# Designing a nanobody against a bacterial DUF192 domain-containing protein

The target is a bacterial DUF192 domain-containing protein: MRRLSAFLFCFLLAGPVAAEPALRQLEVSGHVLNVEVAHTQPARARGLMFRQSLPENSGMLFVFPQAGPHSMWMMNTDIPLSVAFLDERGVVLNIAGMMPRTATAHRSAGSAKYALEMNIGWFTARNIKAGTKVTGLDKVPAAE

The starting nanobody, numbered sequentially along its chain: EVQLVESGGGLVQAGGSLRLSCVASGIIISKNIMAWYRQPPGNERDWVATIVKKVLIYADSVKGRFTVSRDNAKNTLYLQMNSLEPEDTATYYCWDFKTKIWGQGTLVTVSS

Computed backbone of the complex, before any changes:
Amino acid sequence: MRRLSAFLFCFLLAGPVAAEPALRQLEVSGHVLNVEVAHTQPARARGLMFRQSLPENSGMLFVFPQAGPHSMWMMNTDIPLSVAFLDERGVVLNIAGMMPRTATAHRSAGSAKYALEMNIGWFTARNIKAGTKVTGLDKVPAAE
Amino acid sequence: EVQLVESGGGLVQAGGSLRLSCVASGIIISKNIMAWYRQPPGNERDWVATIVKKVLIYADSVKGRFTVSRDNAKNTLYLQMNSLEPEDTATYYCWDFKTKIWGQGTLVTVSS
Repeated sequence: MRRLSAFLFCFLLAGPVAAEPALRQLEVSGHVLNVEVAHTQPARARGLMFRQSLPENSGMLFVFPQAGPHSMWMMNTDIPLSVAFLDERGVVLNIAGMMPRTATAHRSAGSAKYALEMNIGWFTARNIKAGTKVTGLDKVPAAE
Repeated sequence: EVQLVESGGGLVQAGGSLRLSCVASGIIISKNIMAWYRQPPGNERDWVATIVKKVLIYADSVKGRFTVSRDNAKNTLYLQMNSLEPEDTATYYCWDFKTKIWGQGTLVTVSS
């Protein structure tokens, strides 16, 4: 990097902080959804910040480096969301509503490997509750 | 032009009930994502309940005790609060997602 004579800084300063979206199809209780995958630290940190909307069956899947207790926040996120925390098998641990303009941390009810964010009410409208299994996770990139 | 006006707050003993109303003008709320928030004295604003189409979503702290609803004919959002506890003491605000407009709030005080 330094040895590129600094005059090639376009590579250093141009490097996108944002992770590229990796779209994957998931299924839960017979409902198909399409997610951006946040499997890198910059992608997890950004999440859905500054987004104005999501299509009805679109969301974001967060992939944590290690299963464990995790929390989600809504800072700078203007879309009303629901989050489902999933264990390593893709089983829903708990679901929470995440509303704009709150500082509340929303914690997983157990050891979560994933968090799945959808539009507010998406899970409830489909009678998806704790204990339900999300499938399609075998093709999701591993966390970095 | 757009206004949300909350009412129905007051002093109530623990275990009691109140119904809050949020009358909307300048917008039609029947298809909007609408929510109740509350701000306890000296604390951050908290989410209470959301209505989106036919779906009702609640914060864990109020599930089973509070019910959000709306009357489209009256363009009014309601919050039925039962089994009130002193921790429910707060100013309650109505909020519309589309316009980002807040009401001025209505104070609920729950005494022990």

All structures and binding outcomes here were predicted by computation, and none was measured.

## Trial 1

The binder's Ile33 went to Arg, Thr50 to Ile and Leu56 to Arg. Ile33, in CDR1, had rested on target Pro80, while in CDR2 Thr50 met target Met99 and Leu56 grazed target Thr124.

The set was predicted to be strongly deleterious, leaving no reliable binding pose. A long, charged arginine may suit the nonpolar proline ring poorly, though any of the three could be responsible.

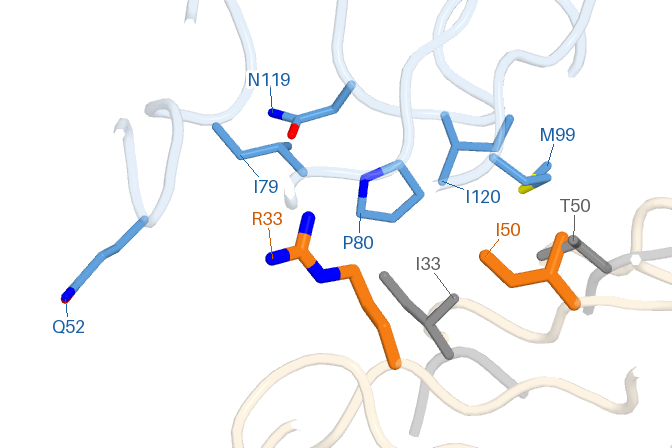
Thr50 to Ile and Ile33 to Arg near target Pro80, Met99 and Ile120, with old side chains gray, new ones orange and target residues blue. Dashes in these pictures mark polar contacts in a single prediction; only those that persist from model to model count as bonds in the text.

## Trial 2

Ile33 to Phe was paired with Phe97 to Trp in CDR3. Both original side chains lay against target Pro80.

This pair was predicted to be highly deleterious, and the binder could not be placed with confidence. Enlarging two residues that share one small proline may have crowded the site.

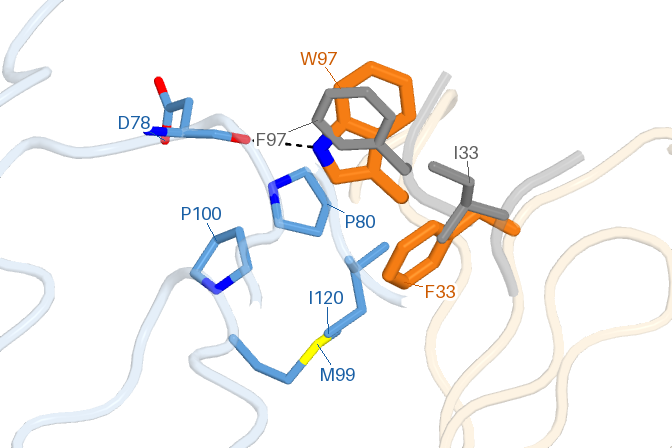
Phe97 to Trp and Ile33 to Phe, with target Asp78, Pro80 and Met99.

## Trial 3

The same binder residues flanking target Pro80 were changed again, Ile33 to Thr and Phe97 to Pro.

The predicted effect was deleterious. Pro97 still met target Pro80, but Thr33 made no lasting contact. Binder Lys100 reached target Asp78, while binder Ile57 lost target Thr124 and binder Trp95 lost target Met99. Less nonpolar bulk around the proline probably let the binder shift.

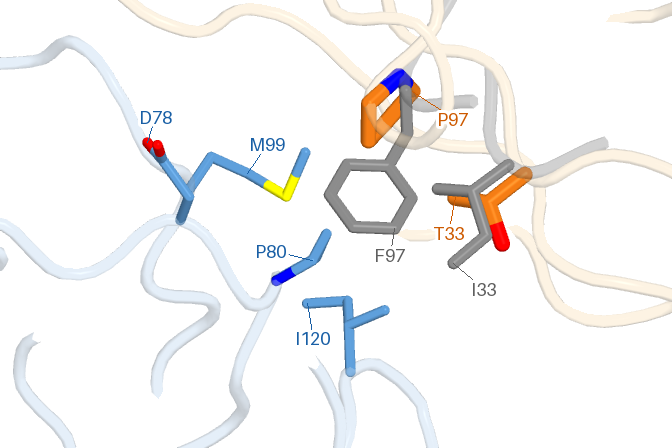
Phe97 to Pro and Ile33 to Thr beside target Asp78, Pro80 and Met99.

## Trial 4

This trial changed Ile33 to His, Thr50 to Leu and Val52 to Pro. The old residues touched target Pro80, Met99 and Ile120, respectively.

Together they were predicted to be severely deleterious, with no dependable pose. Histidine is more polar than isoleucine, leucine needs more room than threonine, and proline can distort CDR2, so there were several plausible causes.

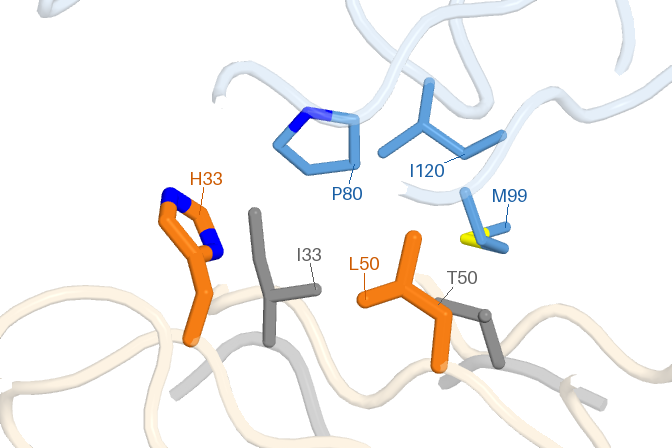
Thr50 to Leu and Ile33 to His, shown with target Pro80, Met99 and Ile120.

## Trial 5

Ile33 became Gly, Ile57 became Pro and Phe97 became Leu. Binder positions 33 and 97 had covered target Pro80, and Ile57 in CDR2 had spanned target Ile120, Gly121 and Thr124.

The combination was predicted to be strongly deleterious, and no convincing complex formed. It removed much of the cover over target Pro80 while restricting the CDR2 backbone, and either might have been enough.

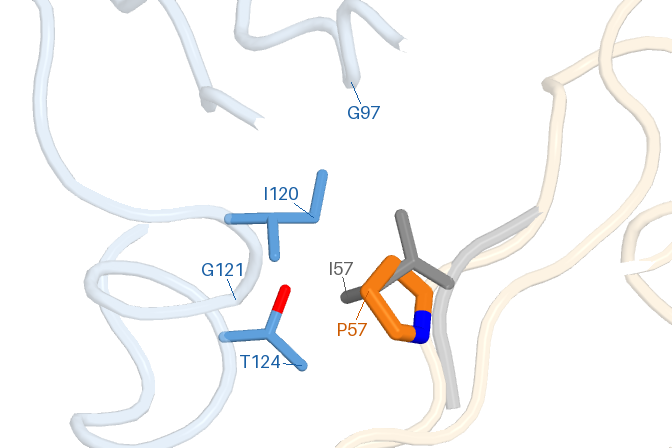
Ile57 to Pro near target Gly97, Ile120, Gly121 and Thr124.

## Trial 6

The changes were Ala35 to Thr, Val55 to Tyr and Leu56 to Thr. Ala35 in CDR1 had brushed target Met99. Val55 sat against the target's helical Thr124 and Ala125, and Leu56 just reached that threonine.

A strongly deleterious effect was predicted, with the binder's position left uncertain. Tyrosine may be too large for the spot valine filled against the helix, although it was not tested alone.

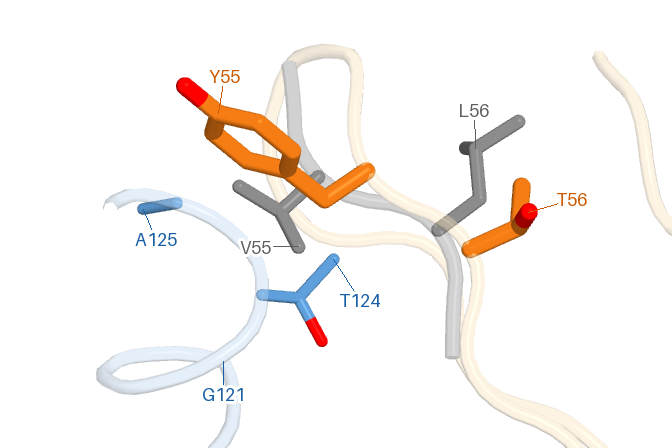
Val55 to Tyr and Leu56 to Thr, with target Gly121, Thr124 and Ala125.

## Trial 7

Binder Phe97, whose ring lay on target Pro80, was changed to Tyr.

This was predicted to be beneficial, and the variant replaced the start as the best design so far. Tyr97 kept the proline contact, a pairing that aromatic rings often favor. Its hydroxyl may suit the polar surroundings, but no new hydrogen bond appeared, so the contacts do not explain the gain.

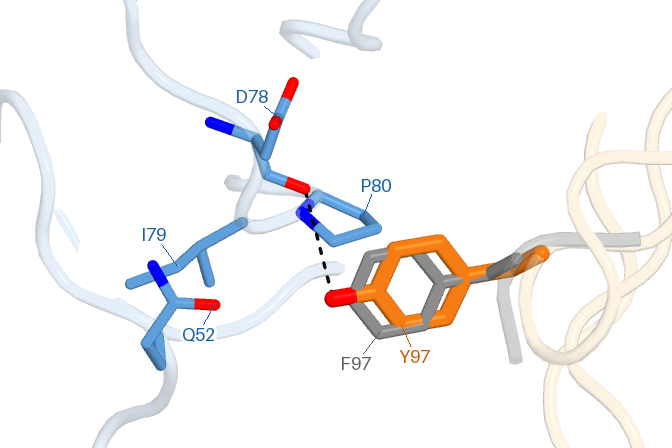
Phe97 to Tyr among target Gln52, Asp78, Ile79 and Pro80.

## Trial 8

On the Tyr97 design, Trp95 in CDR3 went to Val. The tryptophan had pressed against target Met99.

That change alone was predicted to be strongly deleterious. Val95 had no stable contact, and binder Tyr97 now met target Met99 and Pro100. The binder's Thr50, Val52 and Trp102 lost their respective contacts with target Met99, Ile120 and Arg101. The broad indole ring probably sets how the whole binder sits, and valine is too short to substitute.

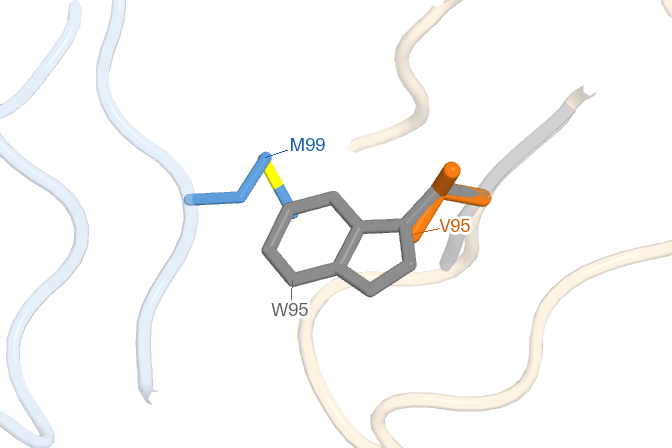
Trp95 to Val by target Met99, with the old binder laid onto the new pose.

## Trial 9

Next came Ile33 to Arg, Thr50 to Met and Val55 to Asn. In the best design so far, Ile33 only skimmed target Pro80 and Ile120, Thr50 contacted target Met99, and Val55 leaned on target Thr124 and Ala125.

The trio was predicted to be highly deleterious and gave no trustworthy pose. Putting charged or polar groups in place of two nonpolar side chains may have been costly, as may the extra length at position 50.

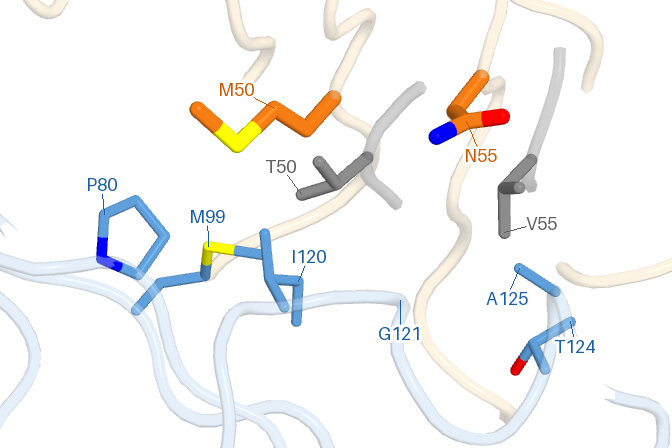
Thr50 to Met and Val55 to Asn near target Met99, Thr124 and Ala125.

## Trial 10

Ile33 was changed to Glu, Thr50 to Ser and Tyr97 back to Phe. Ile33 had lightly touched target Pro80 and Ile120, Thr50 had met target Met99, and Tyr97 had covered target Pro80.

The prediction was again strongly deleterious, without a well-defined complex. Phe97 had supported a pose in the starting design, so suspicion falls more on glutamate's charge near nonpolar residues or on the methyl group lost at position 50.

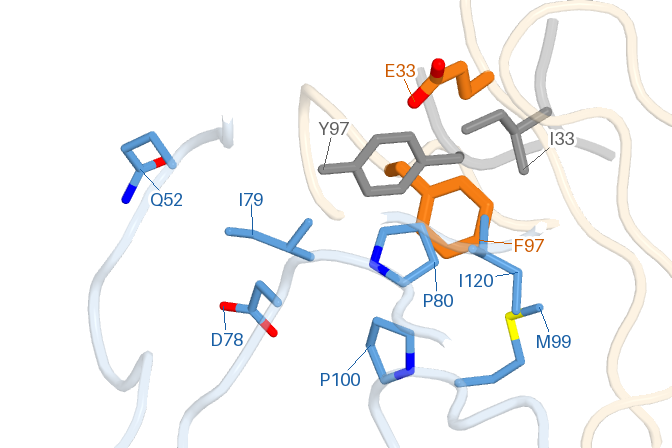
Tyr97 to Phe and Ile33 to Glu, with target Asp78, Pro80 and Ile120.

## Trial 11

Val52 to Ile came with Tyr97 to Ala. The valine had contacted target Ile120, and the tyrosine target Pro80.

These changes were predicted to be severely deleterious. Ile52 held its contact, but Ala97 hardly reached the proline. The binder's framework Trp47 lost target Gly97, and binder Ile57 lost target Gly121 and Thr124. Removing the aromatic ring is the likelier cause, though the larger Ile52 could also have displaced CDR2.

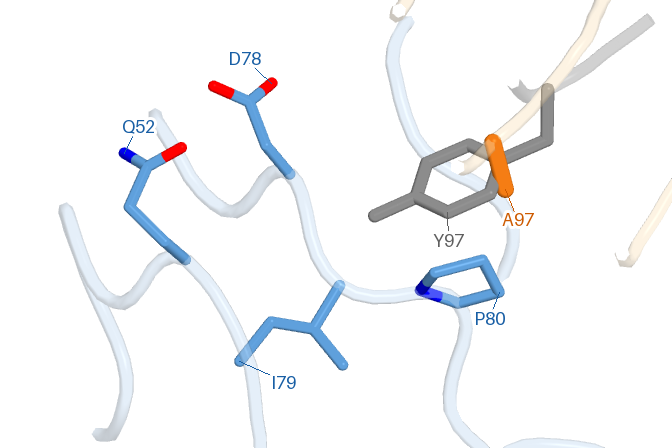
Tyr97 to Ala beside target Gln52, Asp78, Ile79 and Pro80.

## Trial 12

This trial combined Lys54 to Asp with Tyr97 to Trp. Lys54 in CDR2 had no consistent target contact, whereas Tyr97 rested on target Pro80.

The pair was predicted to be beneficial, and both were carried forward. Trp97 stayed on the proline and formed a hydrogen bond to the backbone of target Asp78, while binder Trp95 gained target Arg101. Tryptophan offers a broad ring and an NH donor, which probably helped. Asp54 made no steady contact, but its charge reversal may have contributed. In hindsight, the trouble in trial 2 likely involved Phe33, alone or crowded against Trp97.

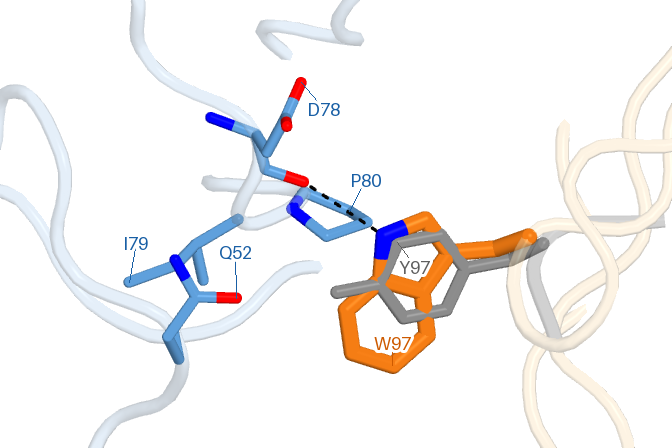
Tyr97 to Trp with target Gln52, Asp78, Ile79 and Pro80.

## Trial 13

With Asp54 and Trp97 in place, Ile33 went to Pro and Val52 to Thr. They had been touching target Pro80 and Ile120, respectively.

A strongly deleterious result was predicted, and no reliable pose emerged. Proline may have bent the end of CDR1, while threonine brought a hydroxyl toward a hydrocarbon side chain.

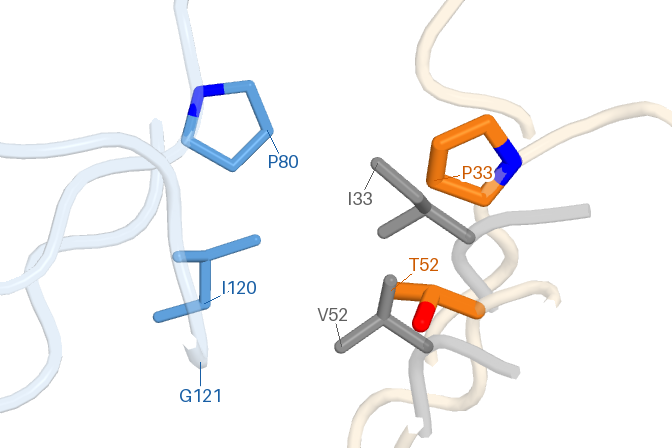
Ile33 to Pro and Val52 to Thr near target Pro80, Ile120 and Gly121.

## Trial 14

Both changes lay in CDR2, Val52 to Ala and Leu56 to Asn. Val52 had sat against target Ile120, and Leu56 had glanced off target Thr124.

They were predicted to be highly deleterious. Ala52 only brushed target Ile120, Asn56 remained marginal at target Thr124, and binder Ile33 came away from target Pro80. Shortening position 52 probably loosened the fit, though losing the leucine could have affected the loop's shape.

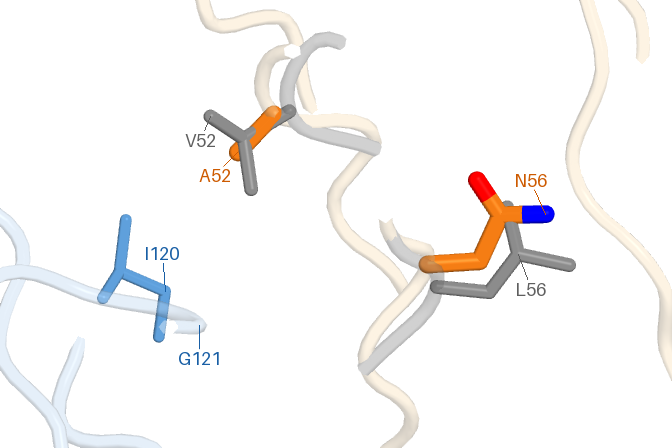
Val52 to Ala and Leu56 to Asn, with target Ile120 and Gly121.

## Trial 15

Val52 became Thr, Ile57 became Leu and Lys100 became Ser. Val52 had touched target Ile120, Ile57 had covered target Ile120, Gly121 and Thr124, and Lys100 in CDR3 had grazed target Arg101.

The set was predicted to be strongly deleterious. Thr52 made only faint contact with target Ile120, and Leu57 kept target Ile120 and Thr124 but not Gly121. Ser100 still skimmed target Arg101, which binder Trp95 lost. Threonine is about the size of valine, so its polarity may have hurt, as may leucine's different branching.

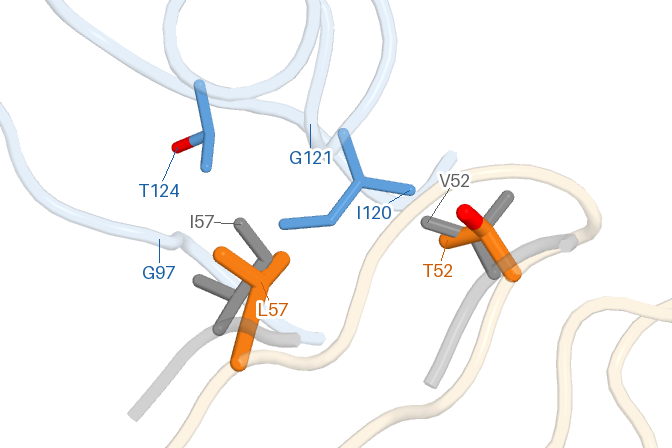
Ile57 to Leu and Val52 to Thr by target Ile120, Gly121 and Thr124.

## Trial 16

Ala35 to Leu was tried with Val52 to Tyr. The alanine had lain just within reach of target Met99, and the valine against target Ile120.

The predicted outcome was severely deleterious, with no credible placement of the binder. Both replacements are much larger than the originals and may have held the surfaces apart.

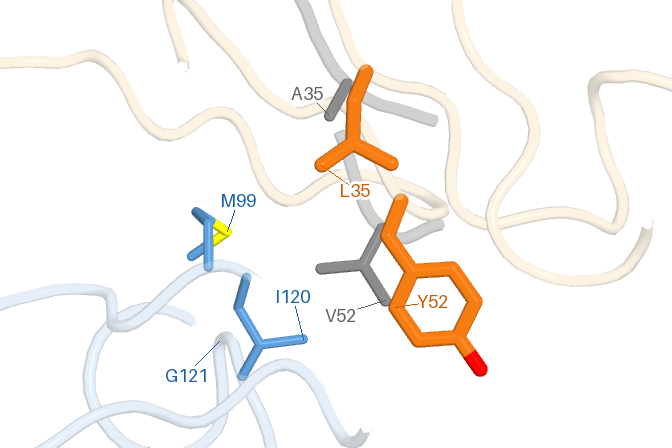
Val52 to Tyr and Ala35 to Leu near target Met99, Ile120 and Gly121.

## Trial 17

Ser30 went to Ala, Ile57 to Val and Lys98 to Asn. Ser30 in CDR1 and Lys98 in CDR3 had no persistent target contacts, while Ile57 met target Ile120, Gly121 and Thr124.

The combination was predicted to be beneficial, and all three were kept. Val57 retained only target Ile120, and neither Ala30 nor Asn98 engaged the target steadily. These contacts do not explain the improvement, and no single change can take the credit.

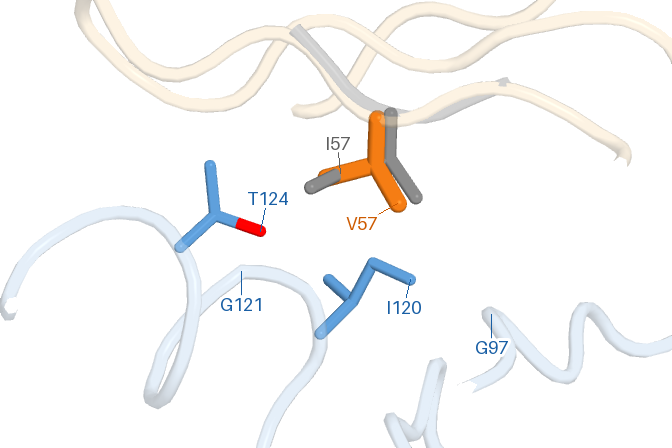
Ile57 to Val with target Gly97, Ile120, Gly121 and Thr124.

## What this target wants from a binder

The best design overall came from trial 17 and carried Ala30, Asp54, Val57, Trp97 and Asn98. It had a confidently modelled interface and was predicted to be far better than the start.

Its sequence: EVQLVESGGGLVQAGGSLRLSCVASGIIIAKNIMAWYRQPPGNERDWVATIVKDVLVYADSVKGRFTVSRDNAKNTLYLQMNSLEPEDTATYYCWDWNTKIWGQGTLVTVSS

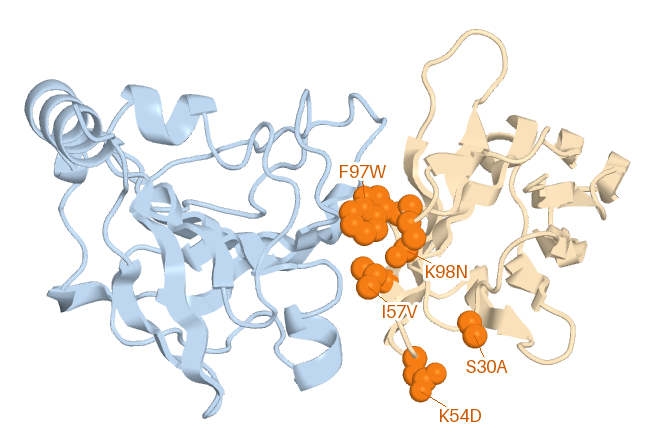
The final complex, with the target pale blue, the binder pale orange and side chains that differ from the start as orange spheres.

The predictions favor large aromatics in CDR3. Binder Trp95 covered target Met99, Pro100 and Arg101, and replacing it with valine was very costly. At position 97 they favor a ring over target Pro80. Tyrosine improved on phenylalanine, and the best designs had tryptophan, which also hydrogen-bonded to the backbone of target Asp78.

The binder's framework contributed too, although these residues were never varied. Trp47 lay on target Gly97 and Met99, and Trp102 on target Arg101. Tyr37 and Arg45 hydrogen-bonded to the backbones of target Pro100 and Arg101, respectively.

Elsewhere the predictions favor compact, mostly nonpolar side chains: Ile33 at target Pro80, Ala35 and Thr50 near target Met99, Val52 and Val57 near target Ile120, and Val55 against target Gly121, Thr124 and Ala125. Every variant that altered position 33, 35, 50, 52, 55 or 56 fared worse, but always with other changes present, so individual blame is uncertain. With that caveat, the predictions favor keeping these residues and avoiding added charge, bulk or proline there, while preserving the aromatic rings at binder positions 95 and 97.